A nanobody against a NIPSNAP family protein from Aetokthonos hydrillicola

The surface this binder covers is a helical patch of its target, a NIPSNAP family protein from Aetokthonos hydrillicola. The patch mixes polar and charged side chains with a few hydrophobic ones. All structures and outcomes here are computed rather than measured, with the effect of each replacement inferred from a predicted complex.

Target sequence: MKYFATVWSNYDSNHTALLARFQNHTLQIWEKHGIRQAGFWTTLIGESNQQLTYMLAWDSMADREERWNAFLADPEWIAIRNETEKNGQLVRNISNSLLAPTAFSSVK

Starting nanobody: EVQLVESGGGLVQAGGSLGLSCSASGLTVSKHNNGWYRQAPGKQREFVARITPDGSTVYADTVKGRFTISRDNAKNTVYLQMNSLKPEDTAVYYCSSWRIGKGLYWGQGTLVTVSS

Folding the sequences together gives this model.
């Protein structure tokens, strides 16, 4: 059974910089650790047009813990996070959920 | 079987230049992310540079402007050109290659020593 984590993030002043970091750095680093994304969305209608929503797929809770911790400790991630945030945070708040798909879900 | 083999390491004087090569077999470098990492004795492995399949590059702050990562798709080889070398660049340099669904591979390392 796969588990899905929905992550919502809010940020103040650097929506473009956050998206660029995902496109040019974070996704490639996630590939290194076998972290699979299931989609990224900006908000057209909702609480904020500064909100980024994305979903990650995991094989288990242990899988999530192992791979996410390896990502956080990755020297490339540490270098890129420090560089891109040396003048301030790109992400102010993160809200996340861990979800199980229903039997009728097209994404399982 | 996937193999990554680094070469080009050696002794060089501070201010000098050295080119490293990473020859790959069992994978196609143009379809992978490829990176260089280094580890000095008693220290943690650190990121040096990455080249993505679309050709874009990323560098650690400590090497920006001095080091250049590139690849030759016909030779299935990734390069690291190191200029303006400093004693702090002394380390074993490892190449790495990864792609979603294909795993993460490392070379055996090549030693670079920069003397003052």
């Amino acid at each position: 059974m796969k588990y899905f984590a929905t992550v919502w993030s809010n940020y103040d002043s650097n929506h473009t910089a956050l998206l660029a970091r995902f496109q040019n750095h974070t996704l490639q680093i996630w590939e290194k650790h076998g972290i699979r994304q299931a989609g990224f969305w900006t908000t057209l209608i909702g609480e904020s047009n500064q909100q980024l929503t994305y979903m990650l797929a995991w094989d288990s809770m242990a899988d999530r813990e192992e791979r996410w911790n390896a990502f956080l400790a990755d020297p490339e991630w540490i270098a890129i996070r420090n560089e891109t945030e040396k003048n301030g945070q790109l992400v102010r708040n993160i809200s996340n959920s861990l979800l199980a798909p229903t039997a009728f879900s097209s994404v399982k | 079987e996937v193999q990554l083999v680094e070469s080009g390491g050696g002794l060089v004087q501070a201010g000098g230049s050295l080119g490293l090569s990473c020859s790959a077999s069992g994978l196609t470098v143009s379809k992978h992310n490829n990176g260089w990492y280094r580890q000095a004795p008693g220290k943690q492995r650190e990121f040096v540079a990455r080249i993505t399949p679309d050709g874009s590059t990323v560098y650690a702050d400590t090497v920006k402007g001095r080091f250049t990562i590139s690849r030759d798709n016909a030779k299935n080889t990734v390069y690291l050109q190191m200029n303006s070398l400093k004693p702090e660049d002394t380390a074993v340099y490892y190449c790495s290659s990864w792609r979603i669904g294909k795993g993460l591979y490392w070379g055996q390392g090549t030693l670079v020593t920069v003397s003052s």

Residues are numbered sequentially along each chain, not by an antibody scheme. Replacements are always in the binder, and each candidate is compared with the parent sequence, the best design up to that point.

1. When N33D and T52L are modeled together, the complex with the target is strongly destabilized. In the parent, N33 of CDR1 lies against target Q28 and hydrogen-bonds to target E31, while T52 of CDR2 only grazes Q28. The candidate has no reliable docked position. Aspartate cannot donate the hydrogen bond and would repel E31, a plausible cause, although leucine may also contribute.

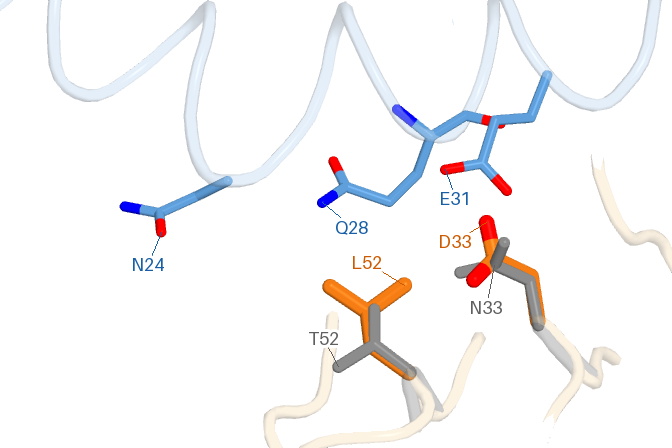
N33D and T52L near target N24, Q28 and E31, with old side chains gray, new ones orange and target residues blue. Here and below, any dashes link polar atoms that lie close in one sampled model; the description keeps to bonds found in a majority of the models.

2. Note that R50S with V58P is expected to weaken the complex greatly. In CDR2, R50 forms a salt bridge with target E76, rests on E76 and Q28, and hydrogen-bonds to H25 and the N24 backbone. V58 lies against target H25. Serine lacks arginine's reach and charge, and proline may distort the strand. The model cannot place this candidate with confidence.

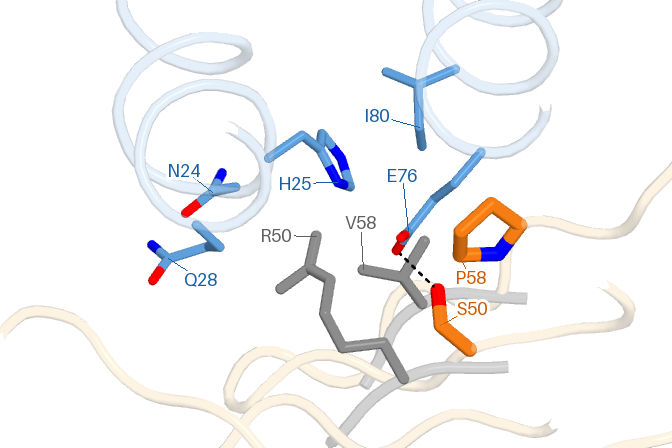
R50S and V58P with target N24, H25, Q28, E76 and I80.

3. Consider W98E. Relative to the parent sequence, predicted affinity is sharply lowered. W98, in CDR3, lies across target E31 and K32 and hydrogen-bonds to the Q28 backbone. Glutamate removes the broad ring and brings negative charge toward E31, which probably explains why no convincing complex emerges.

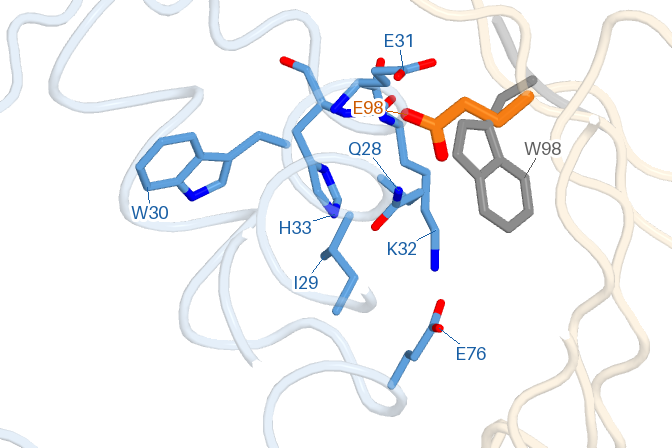
W98E with target Q28, E31, K32 and their neighbors.

4. L104R appears to impair predicted binding. The parent's L104, also in CDR3, leans on target K32, whose side chain offers a hydrocarbon stem beneath its charged tip. Arginine would put a positive charge beside that tip. Repulsion is a reasonable guess, but the candidate's placement is too uncertain to confirm it.

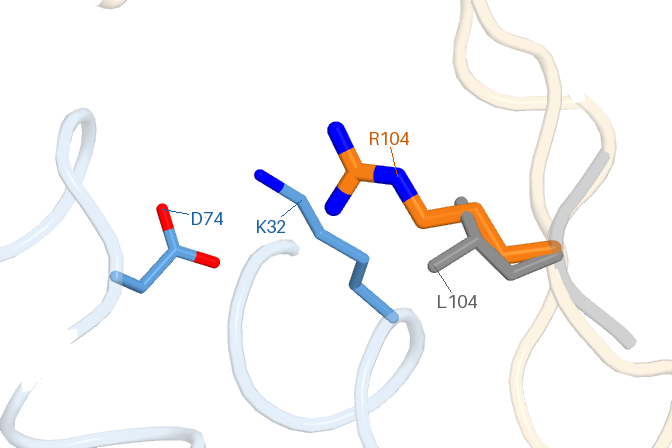
L104R with target K32 and D74.

5. When R50N and I100Y are modeled together, the complex is markedly destabilized. Asparagine is too short and neutral to reproduce R50's salt bridge with target E76. In CDR3, I100 fits against target E31 and G34, where tyrosine would need more room. No dependable arrangement is found, and the two effects cannot be separated.

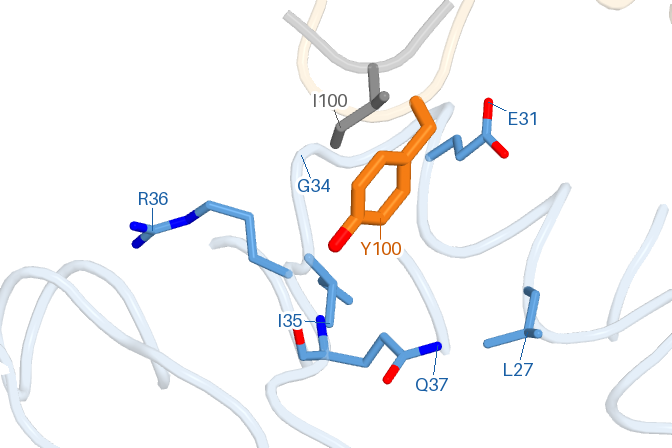
I100Y with target L27, E31, G34 and nearby residues.

6. The pair V58Y and W98E is expected to weaken the complex severely. A large ring replaces the valine beside target H25, and glutamate again replaces the tryptophan on target E31 and K32. Docking is again unresolved. W98E has a similar effect alone, so we learn little about tyrosine at 58.

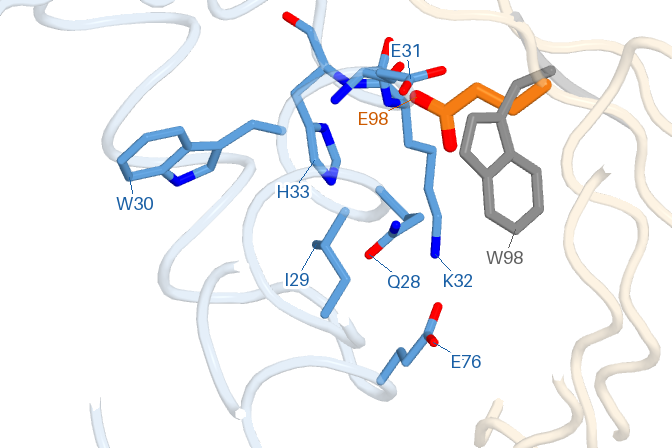
W98E amid target Q28, E31, K32 and E76.

7. Consider W98D with L104A. Predicted affinity falls far below the parent's. Both original side chains cover target K32, and both replacements are much smaller. Aspartate also brings an acid near target E31. Lost packing and repulsion could each account for the lack of a settled binding position.

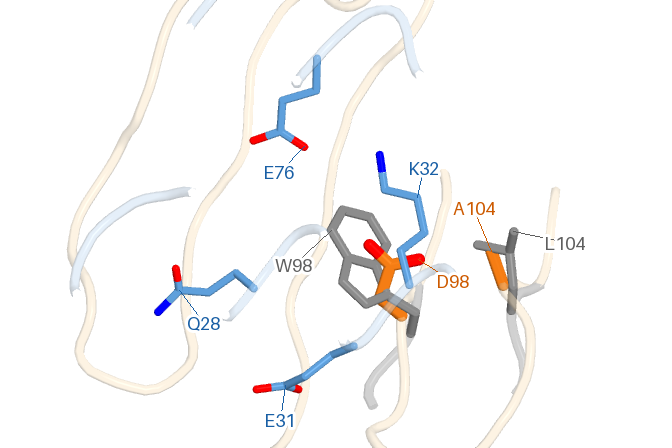
W98D and L104A with target Q28, E31, K32 and E76.

8. R50Y with L104P appears to impair binding heavily in the prediction. Tyrosine can hydrogen-bond but cannot replace the charge pairing with target E76. Proline removes the leucine that meets target K32 and constrains the CDR3 backbone. The model gives no trustworthy geometry from which to apportion the loss.

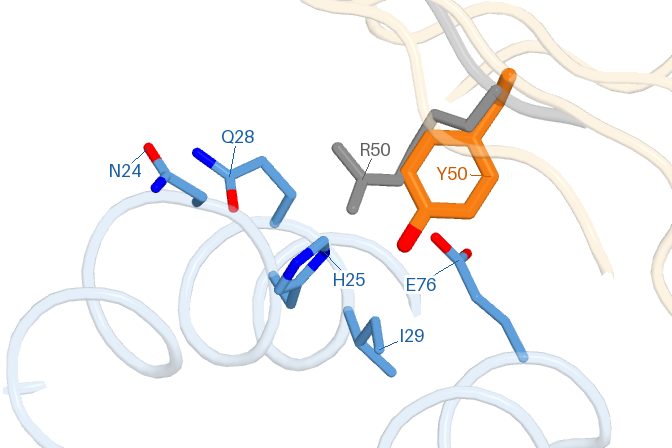
R50Y with target N24, H25, Q28, I29 and E76.

9. When P53T is modeled, the complex is strongly stabilized. Neither proline nor threonine at this CDR2 position makes a lasting contact with the target, but the whole binder shifts. Its N33 gives up packing on target Q28 and the bond to E31, and instead hydrogen-bonds to Q28 and the N24 backbone. Framework Y37 loses its hydrogen bond to target K32 and settles against E76. Removing proline's backbone constraint may let the loop accommodate a better fit. This candidate becomes the parent sequence, so later contacts refer to the shifted position.

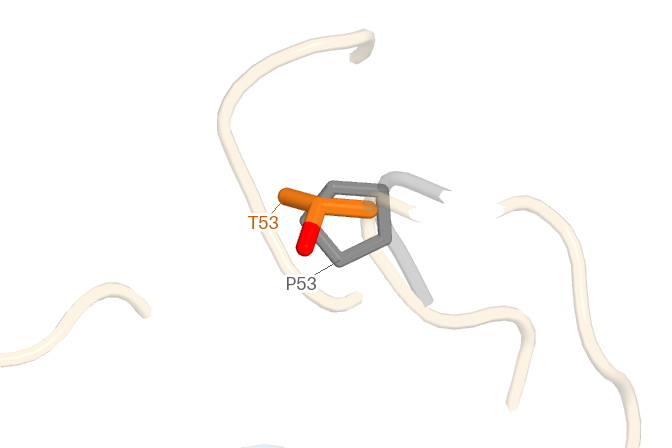
P53T, with no target residue close enough to be drawn.

10. Note that N33T with G103Q is expected to weaken the complex greatly. The binder's N33 now bonds to target Q28 and the N24 backbone, links that the shorter, branched threonine may be unable to make. G103 in CDR3 just brushes target E31, and glutamine adds bulk while restricting the backbone. Either could leave the candidate without a well-defined position, as it is here.

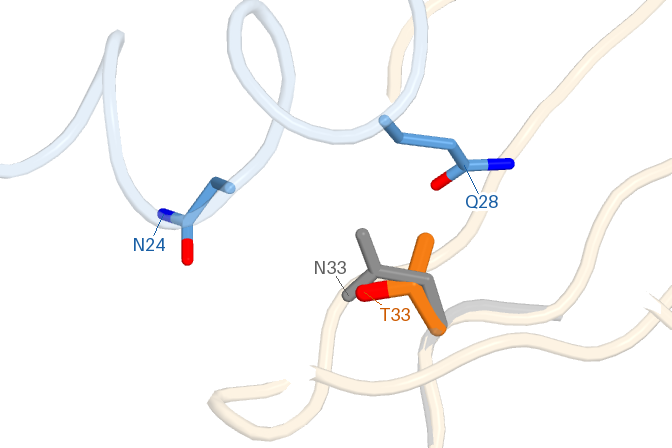
N33T with target N24 and Q28.

11. Consider R50T with S56Y. Predicted affinity is sharply lowered, with no credible docking. In this parent, R50 hydrogen-bonds to target H25 and Q28 and still pairs with E76, a span threonine is unlikely to cover. S56 in CDR2 has no consistent target contact. The arginine is therefore the likelier source of the loss, though the tyrosine is not tested alone.

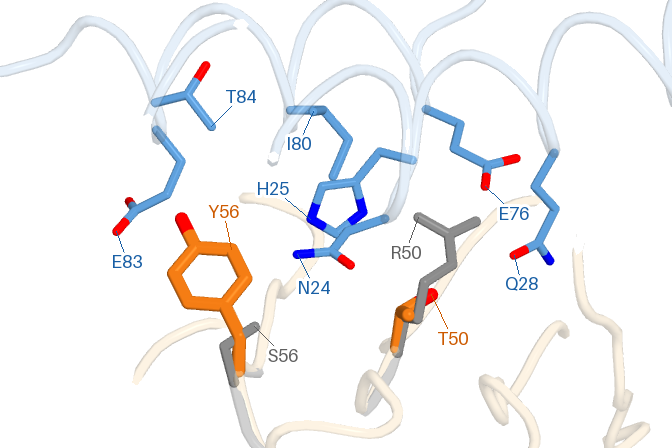
R50T and S56Y with target N24, H25, Q28, E76 and I80.

12. V58M with W98Y appears to improve predicted binding. Valine at 58 touches target I80, whereas the longer, flexible methionine reaches H25 and E83 as well. Tyrosine at 98 keeps tryptophan's packing on target L27 and Q28, and rests against E31 instead of hydrogen-bonding to it. Elsewhere, binder N33 gains a bond to the target's Q23 backbone, I100 meets target L27, and L104 meets target Q28. Broader packing plausibly explains the gain, but neither replacement can be credited separately. Both join P53T in the parent sequence.

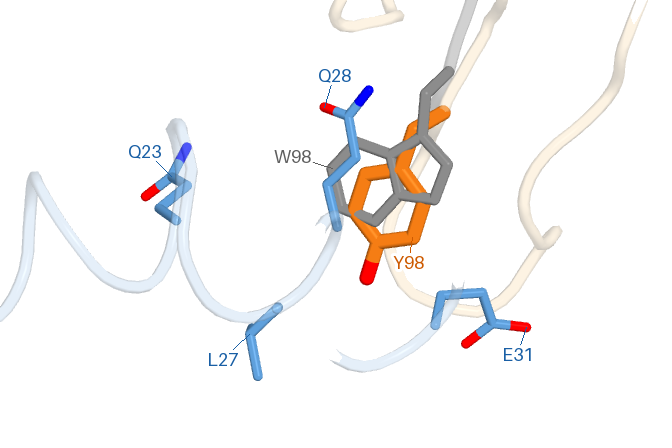
W98Y with target Q23, L27, Q28 and E31.

13. When D54L and M58E are modeled together, the complex is strongly destabilized. Leucine cannot keep the hydrogen bond from CDR2's D54 to target N24. Glutamate at 58 retains target I80 but leaves H25 and E83, perhaps repelled by the latter. The salt bridge from framework K64 to target E83 also disappears, along with R50's packing on Q28 and N33's bond to the Q23 backbone.

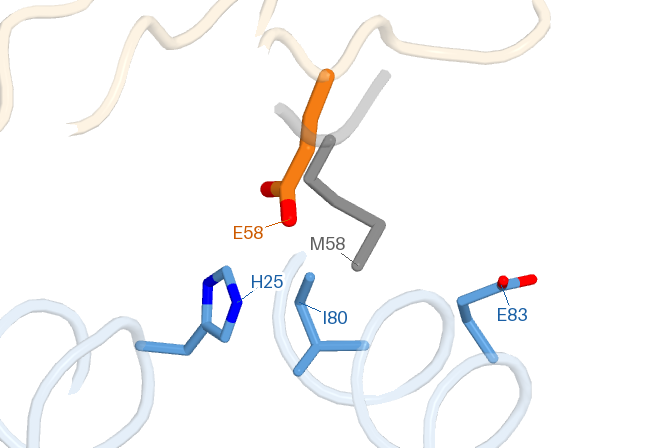
M58E with target H25, I80 and E83.

14. R50L is expected to weaken the complex severely. Leucine only skims target N24, H25 and Q28, losing arginine's hydrogen bonds and its salt bridge to E76. Other binder residues suffer too: N33 releases the target's Q23 backbone, D54 releases N24, and M58 leaves H25. This single replacement suggests that R50 also holds its neighbors in place against the target.

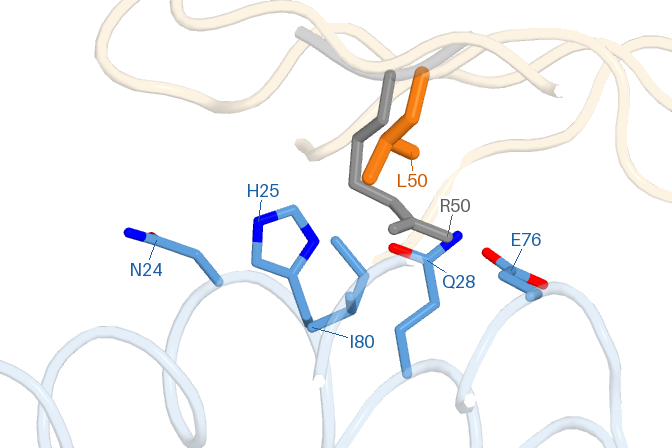
R50L with target N24, H25, Q28, E76 and I80.

15. Consider R50Y, this time alone. Predicted affinity is greatly lowered. Tyrosine hydrogen-bonds to target H25 and lies against H25 and I80, but the links to Q28 and E76 are gone. Binder N33, D54 and M58 lose the same contacts as with leucine. Bulk and a hydroxyl apparently cannot stand in for a long, positively charged hydrogen-bond donor.

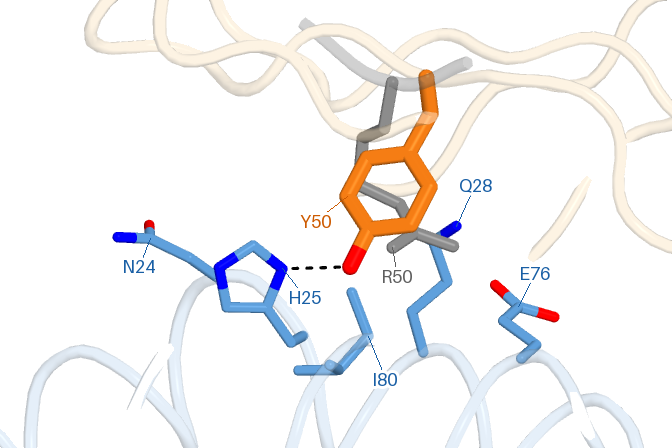
R50Y among target N24, H25, Q28, E76 and I80.

16. D54H with L104K appears to impair predicted binding. Histidine at 54 loses the bond to target N24. Lysine at 104 hydrogen-bonds to target Q28 but gives up leucine's packing across Q28, E31 and K32. Binder Y98 gains a bond to E31 while leaving L27, R50 moves against H25, and N33 loses the Q23 backbone. The new contacts seem not to repay the losses. The result echoes L104R, though D54H may share the responsibility.

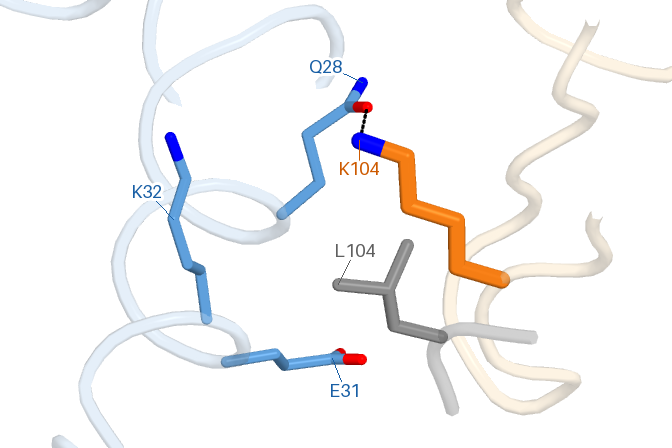
L104K with target Q28, E31 and K32.

17. When S56E is modeled, the complex is destabilized. Serine and glutamate alike make only glancing contact with target N24, so the contacts do not explain this result. The parent sequence is retained.

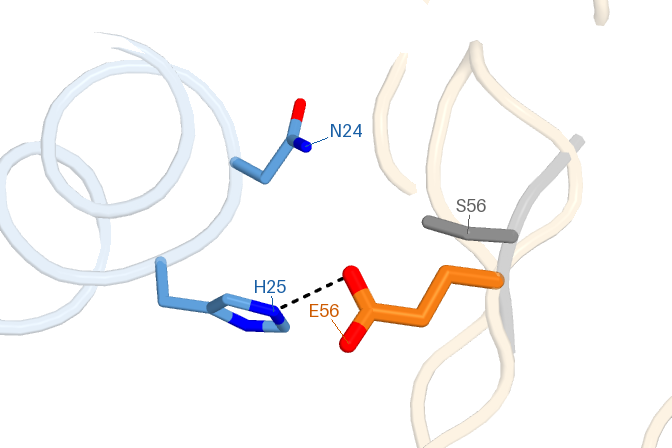
S56E with target N24 and H25.

The best design overall is candidate 12, carrying P53T, V58M and W98Y. It is predicted to bind far better than the starting nanobody, although its modeled interface is only moderately confident.

Final sequence: EVQLVESGGGLVQAGGSLGLSCSASGLTVSKHNNGWYRQAPGKQREFVARITTDGSTMYADTVKGRFTISRDNAKNTVYLQMNSLKPEDTAVYYCSSYRIGKGLYWGQGTLVTVSS

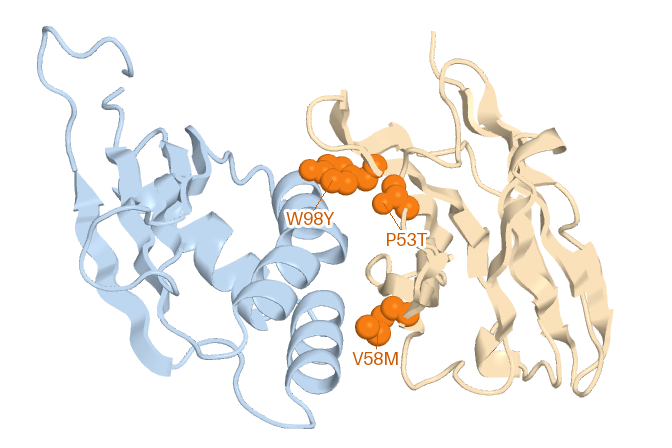
The whole final complex, with the target pale blue, the binder pale orange and the side chains that differ from the start as orange spheres.

For this target, the predictions favor a polar center surrounded by close packing. At binder position 50 they favor arginine, which joins target H25 and Q28 to the acidic E76. Every candidate that replaces it fares far worse. Small hydrogen-bonding side chains accompany it, with N33 engaging target Q28 and the Q23 and N24 backbone, and D54 engaging N24, though neither is replaced alone. The framework contributes Y37 and F47 against target E76, and K64 as the partner of target E83.

Around this center, the favored design has a flexible hydrophobic methionine at 58 for target H25, I80 and E83, and an aromatic ring at 98 for L27, Q28 and E31. Aliphatic residues complete the cover, with I100 on target Q23 and L27, and L104 on Q28, E31 and K32. Threonine is preferred to proline at 53, even without a steady contact. The predictions argue against an acid at 98, glutamate at 56 and a positive charge at 104, and more tentatively against acids at 33 and 58, which are tried only alongside other replacements.